Designing a minibinder for a helical site on a GYD domain protein

Charged and polar side chains are already well served by water, so a binder that covers them must offer good partners in return, while also fitting the nonpolar groups beside them. That is the problem posed by this site on a GYD domain-containing protein from a Chloroflexota bacterium, where helices present acidic, basic and amide side chains alongside methionine and alanine. The binder is an 85-residue miniprotein. All structures and binding effects described here are computed, not measured.

Target sequence: MATYIMLLKWTQQGVRAVTEAPDRIKQNRATADQMGIRSVGIWVTMGEYDLAAVFDAPDDQTMAAFALAVARRENSTSQTMRAFSEDEFVQIASGLPKDAGG

Starting binder sequence: SNNPVKKQTVTFEHKGRKFDATVVSAKIGKKYDISARFTLNGKIYPVFIIFDKDDPDNPDLDVFLGTKDAEEAAKALLEVLKKQQ

Predicted structure:
Amino acid sequence: MATYIMLLKWTQQGVRAVTEAPDRIKQNRATADQMGIRSVGIWVTMGEYDLAAVFDAPDDQTMAAFALAVARRENSTSQTMRAFSEDEFVQIASGLPKDAGG
Amino acid sequence: SNNPVKKQTVTFEHKGRKFDATVVSAKIGKKYDISARFTLNGKIYPVFIIFDKDDPDNPDLDVFLGTKDAEEAAKALLEVLKKQQ
Repeated sequence: MATYIMLLKWTQQGVRAVTEAPDRIKQNRATADQMGIRSVGIWVTMGEYDLAAVFDAPDDQTMAAFALAVARRENSTSQTMRAFSEDEFVQIASGLPKDAGG
Repeated sequence: SNNPVKKQTVTFEHKGRKFDATVVSAKIGKKYDISARFTLNGKIYPVFIIFDKDDPDNPDLDVFLGTKDAEEAAKALLEVLKKQQ
């Protein structure tokens, strides 16, 4: 399982029918679950983005398929970031050469 | 919610054999948003469908990493799902 952060903006179509957004979110959560993606948290937000979510997915390909499935409905665009926990990053950093001052 | 998410197992036939798909769907506005998956030749295929019963000949159907055989299977599944509507 790997962690992903999704930042999402409604399209004009998605905003025009924003009263349907709760149903869209429920269906997208159920789709994620069916694909083996755990919805860690989902927030409707104010500001630059309209929704932020955190997912645990089995691999990049599965997460990409889910993000595309959401996008092809044309109600939103998103950007998805592969995220590393603090503990995961400690492991990544431990594999780097030590600094000279070290 | 007026349009709850529906989860079901749907049996369909493809090339004379029966298959089961897990299907998650909801009516969103006038359209049905459908996510499904089935196993064909030992591989799992996610299927994504947007279907308008008022325009039944123009569904949007995509099989993720699909073969021609998996696409044909997904079309057979869609025909069963249309009858449920």

Each variant is made from the current lead, the best design so far, and compared with it. Replacements always refer to the binder.

Q: What does I28A/L65M do to the starting design?

A: Predicted binding is far weaker, and the variant cannot be placed reliably on the target. Binder Ile28, on strand 2, normally rests against target Glu20, Asp23, Arg24 and Gln27, while loop residue Leu65 meets target Gln61. Alanine probably gives up much of that contact surface, though methionine may share the blame. The starting design remains the current lead.

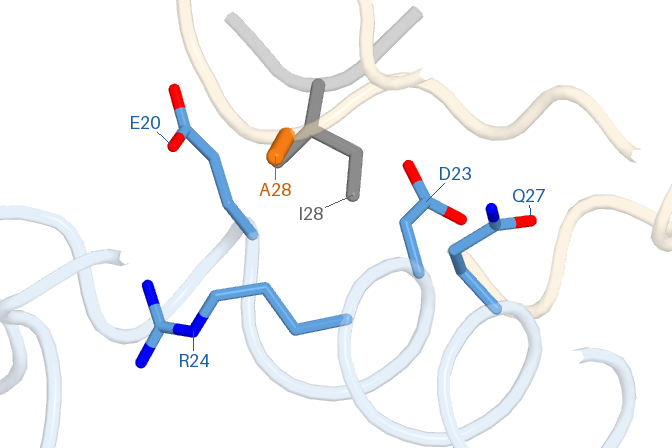
I28A laid onto the earlier pose, with the old side chain gray, the new one orange, and target Glu20, Asp23, Arg24 and Gln27 blue. Each close-up shows one of several predicted models, with close polar atoms joined by dashes; only those that persist from model to model count as bonds in the text.

Q: How does T22S/R37N fare?

A: Predicted binding is about the same, so neither replacement is kept. On strand 2, Ser22 retains threonine's backbone hydrogen bond to target Gln34 but loses the side-chain one. On strand 3, Asn37 bonds to the backbone of Gln34, a residue Arg37 simply leans on, and binder Ala36 adds a backbone bond to it. These gains and losses may cancel.

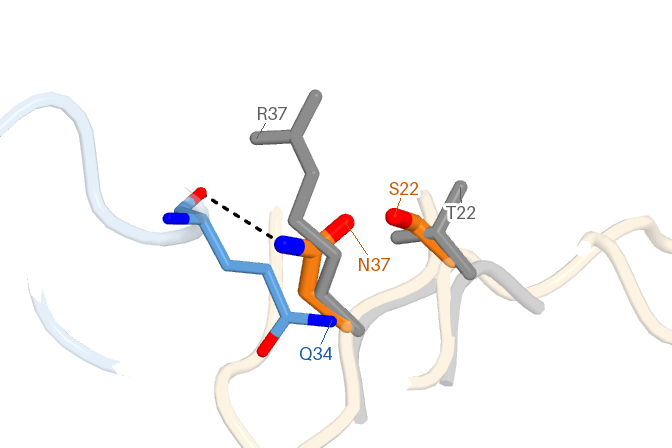
T22S/R37N beside target Gln34.

Q: What happens with I50W?

A: There is no appreciable change in predicted binding, and the current lead stays. Ile50 on strand 4 touches target Arg73, and the larger tryptophan reaches Arg72 too. Binder Pro46 gains contact with target Met35, but binder Val5 leaves target Ala30 and binder Thr22 loses its side-chain bond to target Gln34, perhaps offsetting the added surface.

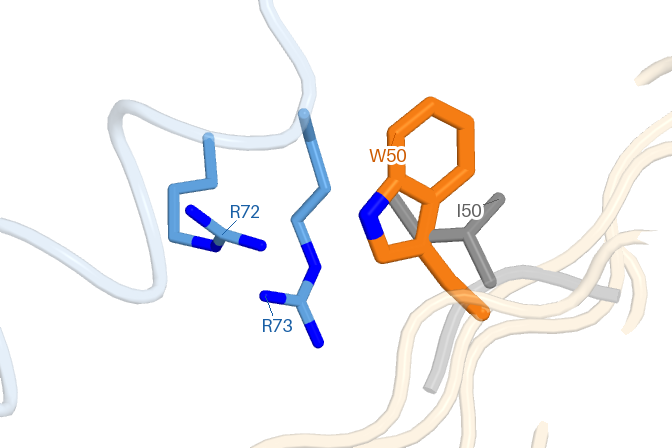
I50W with target Arg72 and Arg73.

Q: What is the effect of V24A?

A: Predicted binding is stronger, and this variant becomes the current lead. Ala24 on strand 2 keeps the backbone hydrogen bond to target Gln27 while shedding valine's contacts with target Ala30 and Gln34. Binder Val5 also leaves Ala30, but binder Pro4 now meets target Asp23 and Lys26, and the backbone of binder Gly29 bonds to target Glu20. The smaller side chain may let the strand settle better along the helix.

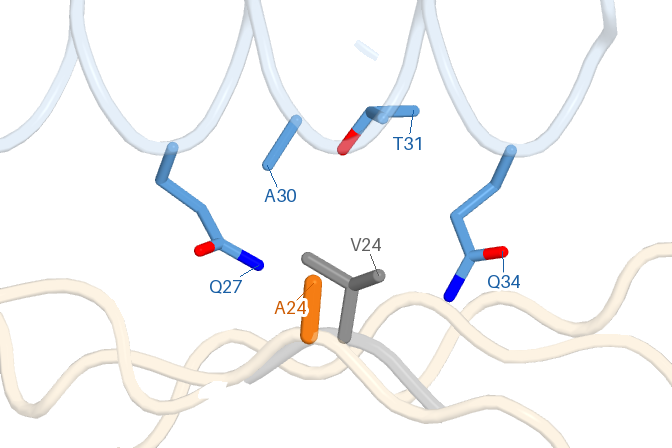
V24A among target Gln27, Ala30, Thr31 and Gln34.

Q: How does T22H/S25N compare?

A: It gives much weaker predicted binding, with no dependable bound arrangement, and is dropped. In the current lead, Thr22 bonds to target Gln34 through both backbone and side chain, while Ser25 only grazes target Gln27. A histidine ring might crowd Gln34, but the two replacements cannot be separated.

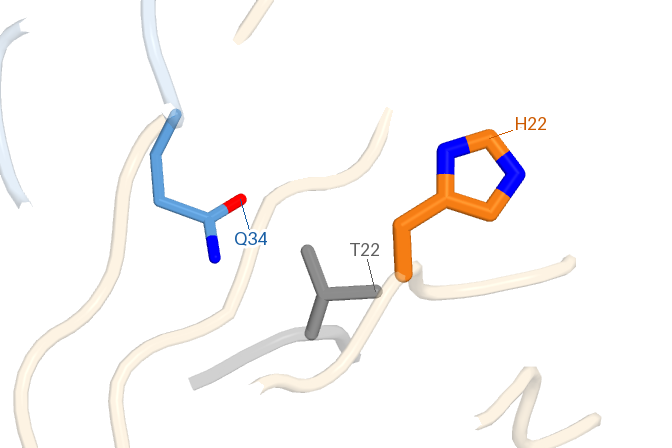
T22H next to target Gln34.

Q: What does F48L/I50V do on strand 4?

A: Predicted binding weakens, and the current lead stands. Binder Phe48 lies against target Thr31, Met35 and Ala69, whereas leucine only brushes Thr31 and Ala69. Val50 still meets target Arg73, as isoleucine does. The binder's N-terminal loop trades packing contacts for hydrogen bonds to target Asp23. Poorer filling of the largely nonpolar patch under position 48 is a likely cause, though not an isolated one.

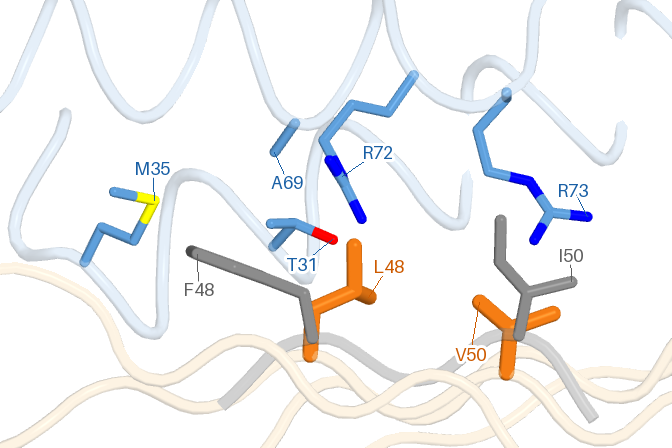
F48L/I50V with target Thr31, Met35, Ala69, Arg72 and Arg73.

Q: What about I28Y/R37V?

A: Predicted binding falls sharply, leaving the binder's position uncertain, and the pair is discarded. Tyrosine may be too bulky for the place Ile28 occupies against target Glu20, Asp23, Arg24 and Gln27. Valine's side chain also cannot make the hydrogen bond that Arg37 now offers the backbone of target Gln34. Either could matter.

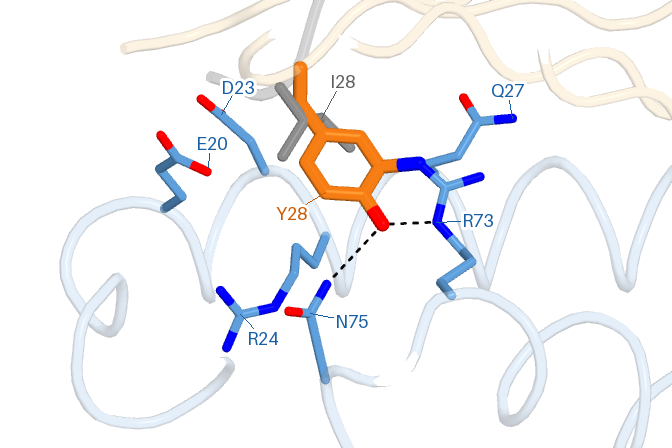
I28Y with target Glu20, Asp23, Arg24, Gln27, Arg73 and Asn75.

Q: What follows from S25D/F48G?

A: The result is far weaker predicted binding and no trustworthy model of the complex, so the current lead is unchanged. Glycine removes the whole ring that covers target Thr31, Met35 and Ala69, and it tends to loosen a strand. Aspartate adds a charge where Ser25 skims target Gln27, which may contribute as well.

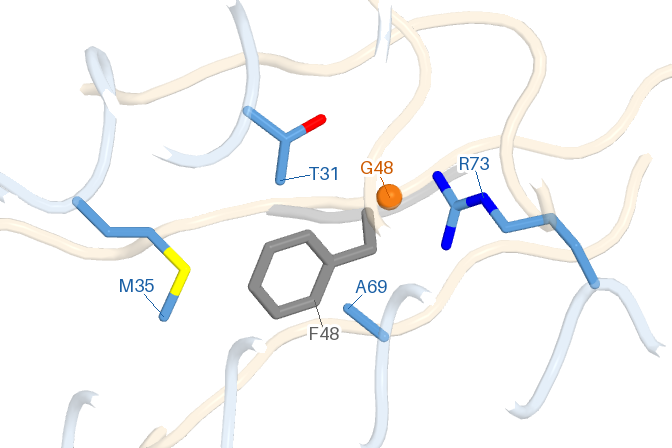
F48G laid onto the earlier pose, with target Thr31, Met35, Ala69 and Arg73.

Q: How does the design respond to A36N/D62H?

A: Predicted binding is much weaker, no convincing placement emerges, and the variant is set aside. Asp62 on strand 5 forms a salt bridge with target Arg72, which a mostly neutral histidine cannot reproduce. Ala36 on strand 3 hardly reaches target Gln34, so any harm from asparagine might come through the binder's own fold.

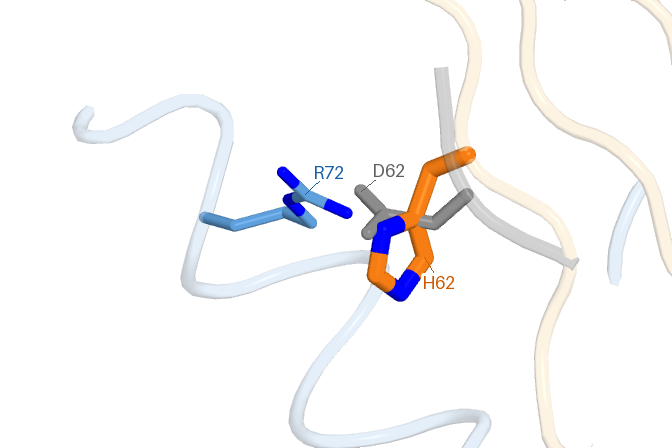
D62H laid onto the earlier pose, beside target Arg72.

Q: What does T22N/P46I change?

A: Predicted binding strengthens, and both replacements join V24A in the current lead. Asn22 keeps only the backbone hydrogen bond to target Gln34, and Ile46 touches target Met35 as proline does. Binder Ser35 loses its backbone bond to Gln34. These contacts do not explain the gain, although isoleucine may suit strand 4 and the greasy methionine better than proline.

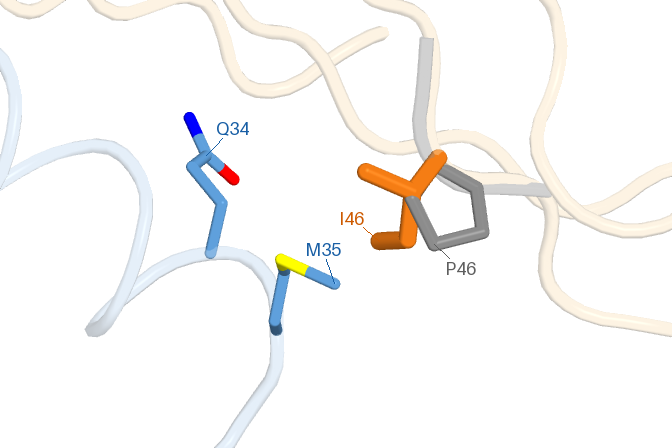
P46I near target Gln34 and Met35.

Q: What is the outcome of D33G/I46V?

A: Predicted binding is far weaker, with the docking left unresolved, and neither replacement is retained. Asp33 on strand 3 lies against target Gln27, bonds to it through the backbone and forms a salt bridge with target Arg73. Glycine removes the charge and adds flexibility, while valine shortens the side chain facing target Met35. The first is the more drastic change, but its share is unknown.

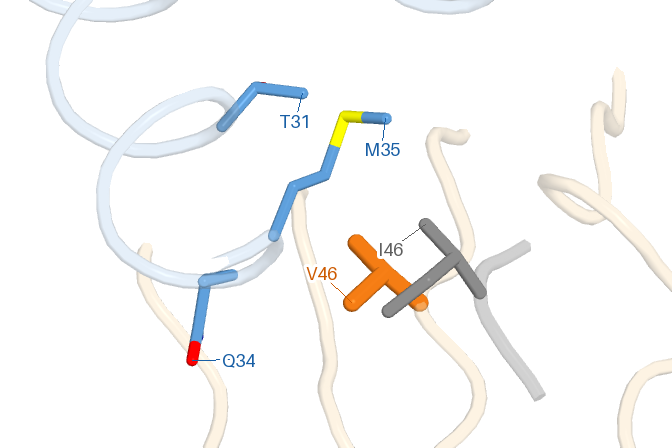
I46V with target Thr31, Gln34 and Met35.

Q: How does A26T/I50W fare?

A: The pair gives stronger predicted binding and is carried forward. Where Ala26 merely touches target Gln27, threonine adds backbone and side-chain hydrogen bonds, its hydroxyl being a natural partner for an amide. Trp50, like isoleucine, rests on target Arg73. Binder Ser1 now bonds to target Thr19 and Asp23, and binder Asn2 to target Lys26, as binder Pro4 and Val5 give up contacts. Since I50W alone makes little difference in the starting design, Thr26 is the likelier source, though the background differs.

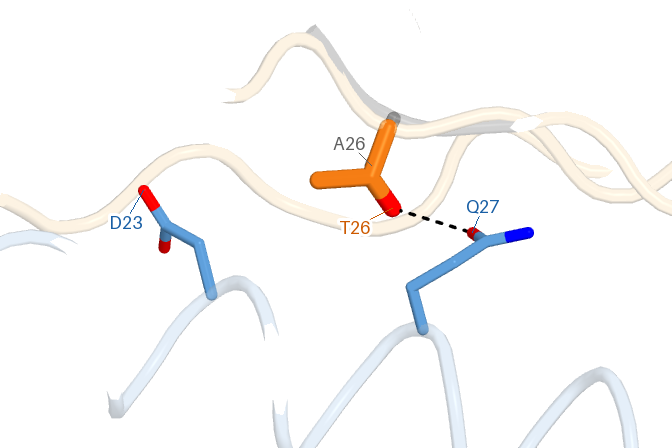
A26T beside target Asp23 and Gln27.

Q: What happens with W50I/L65E?

A: Predicted binding is weaker, so Trp50 and Leu65 stay. Isoleucine makes only glancing contact with target Arg73, and the backbone of binder Ile49 loses its bond to that arginine. Glu65 does not maintain leucine's contact with target Gln61, which binder Phe64 also leaves. A new salt bridge from binder Asp60 to target Arg72 apparently cannot compensate. Either replacement could be responsible.

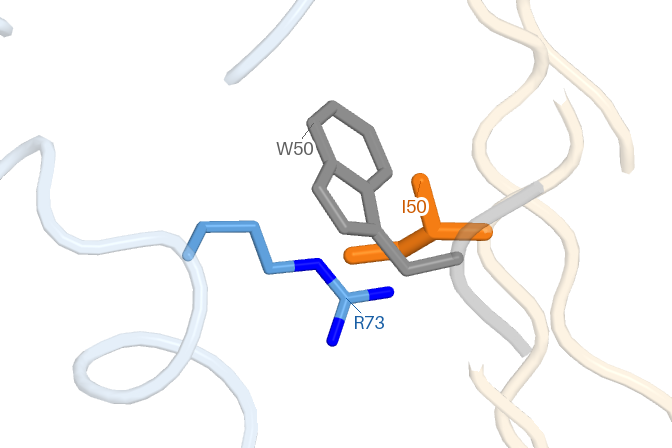
W50I next to target Arg73.

Q: What does F51M do?

A: Predicted binding is essentially unchanged, and Phe51 stays. Neither side chain at this strand 4 position has a lasting contact with the target, which probably explains the indifference.

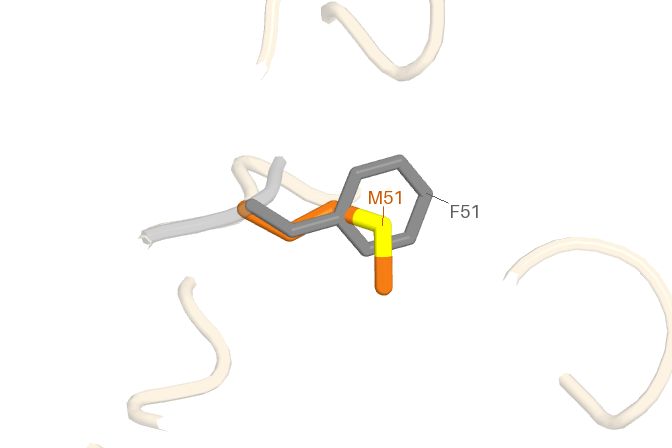
F51M, with no target residue close enough to be drawn.

Q: How does V23M/D62H compare?

A: Weaker predicted binding results, and the current lead holds. Binder position 23 only grazes target Gln34 as either valine or methionine. His62 loses the salt bridge to target Arg72 and finds no stable partner, although binder Asp60 takes up that arginine. The bond from binder Ile49 to target Arg73 also goes. Both variants containing D62H do poorly, suggesting that the charge matters, but neither tests it alone.

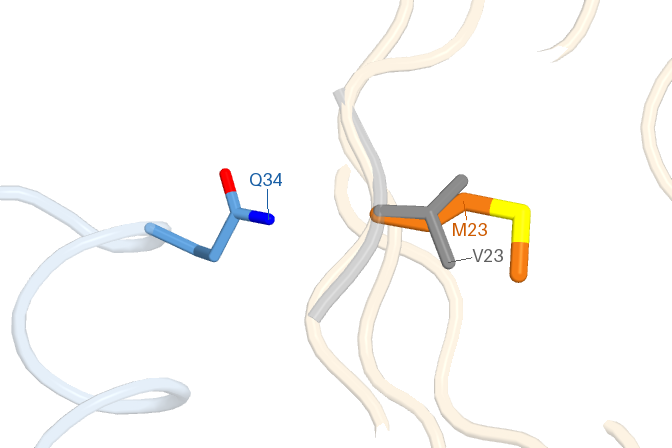
V23M near target Gln34.

Q: What is the effect of S25F/F48Y?

A: Predicted binding weakens greatly, and the pair is not adopted. Phe25, like serine, scarcely meets target Gln27. Tyr48 keeps contact with target Ala69 but leaves Thr31 and Met35, instead touching and hydrogen bonding to target Arg73. Binder Thr26 and Ile49 lose their backbone bonds to Gln27 and Arg73, respectively. The hydroxyl may draw the ring off its patch, though Phe25 could also disturb strand 2.

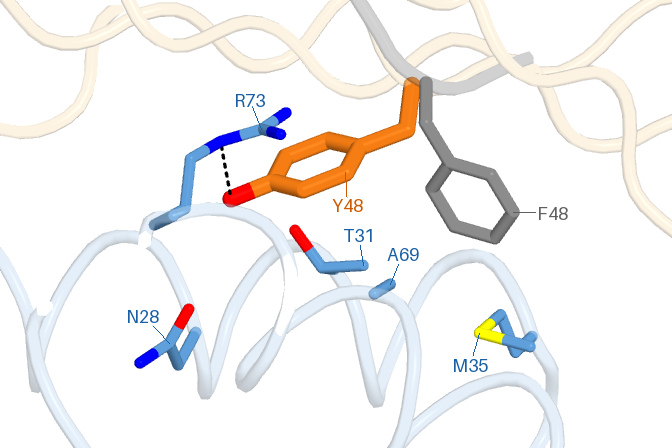
F48Y with target Asn28, Thr31, Met35, Ala69 and Arg73.

Q: What about A24V/D33R?

A: Predicted binding is far weaker, no credible binding mode remains, and the variant is rejected. Valine restores the bulk whose removal helps earlier at position 24. Arginine puts a positive charge where Asp33 pairs with target Arg73, plausibly turning attraction into repulsion. Both may contribute.

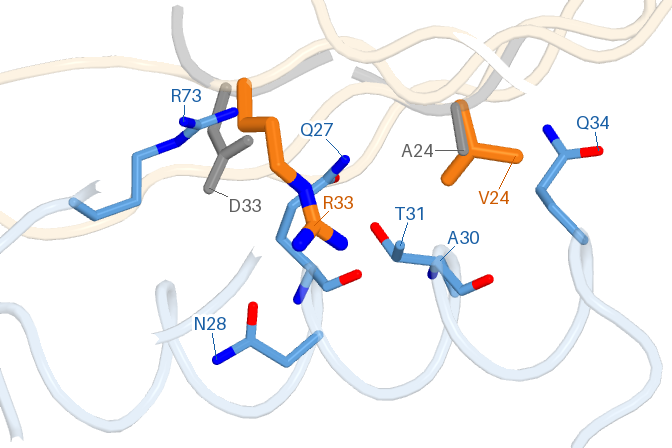
A24V/D33R laid onto the earlier pose, with target Gln27, Asn28, Ala30, Thr31, Gln34 and Arg73.

Q: What does Q8E change?

A: Predicted binding stays about level, and Gln8 is retained. Neither glutamine nor glutamate at this strand 1 position engages the target steadily, so the added charge presumably has little to act on.

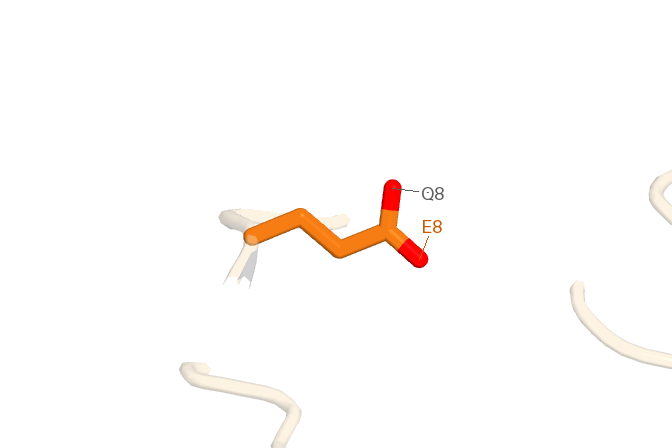
Q8E, with no target residue near enough to be drawn.

The best design overall carries T22N/V24A/A26T/P46I/I50W. Its predicted binding is far stronger than that of the starting design, and its interface is modelled with confidence.

Final binder sequence: SNNPVKKQTVTFEHKGRKFDANVASTKIGKKYDISARFTLNGKIYIVFIWFDKDDPDNPDLDVFLGTKDAEEAAKALLEVLKKQQ

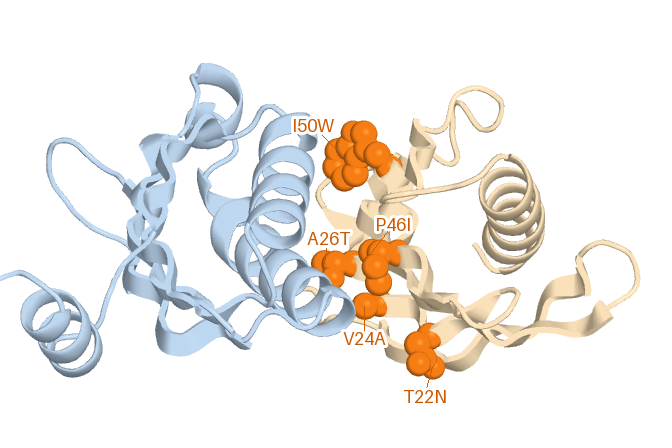
The whole final complex, with the target pale blue, the binder pale orange and the side chains that differ from the start as orange spheres.

The predictions favor a binder whose strands lie close along the target's helices and satisfy their polar groups. Target Gln27 is central, taking backbone hydrogen bonds from binder positions 24, 26 and 33. Small alanine is preferred to valine at 24, the only gain traced to a single replacement, and threonine at 26 supplies a matching hydroxyl. Binder Ile28 covers target Glu20, Asp23 and Arg24, and binder Ser35 bonds to target Thr31. Position 22 holds target Gln34 through its backbone and appears not to need a side-chain bond.

Over the nonpolar patch, the favored arrangement is phenylalanine at binder position 48 against target Thr31, Met35 and Ala69, with binder Ile46 and Phe64 also on Met35 and binder Leu65 on target Gln61. The target's arginines call for acidic partners, binder Asp33 for Arg73 and Asp62 for Arg72, with binder Trp50 lying against Arg73.

The warnings come from paired replacements and are therefore less certain. The predictions argue against shrinking Phe48 or giving it a hydroxyl, making Ile28 much smaller or larger, placing histidine at 22, replacing Leu65 with a charged residue, and removing or reversing the negative charges that face the target's arginines.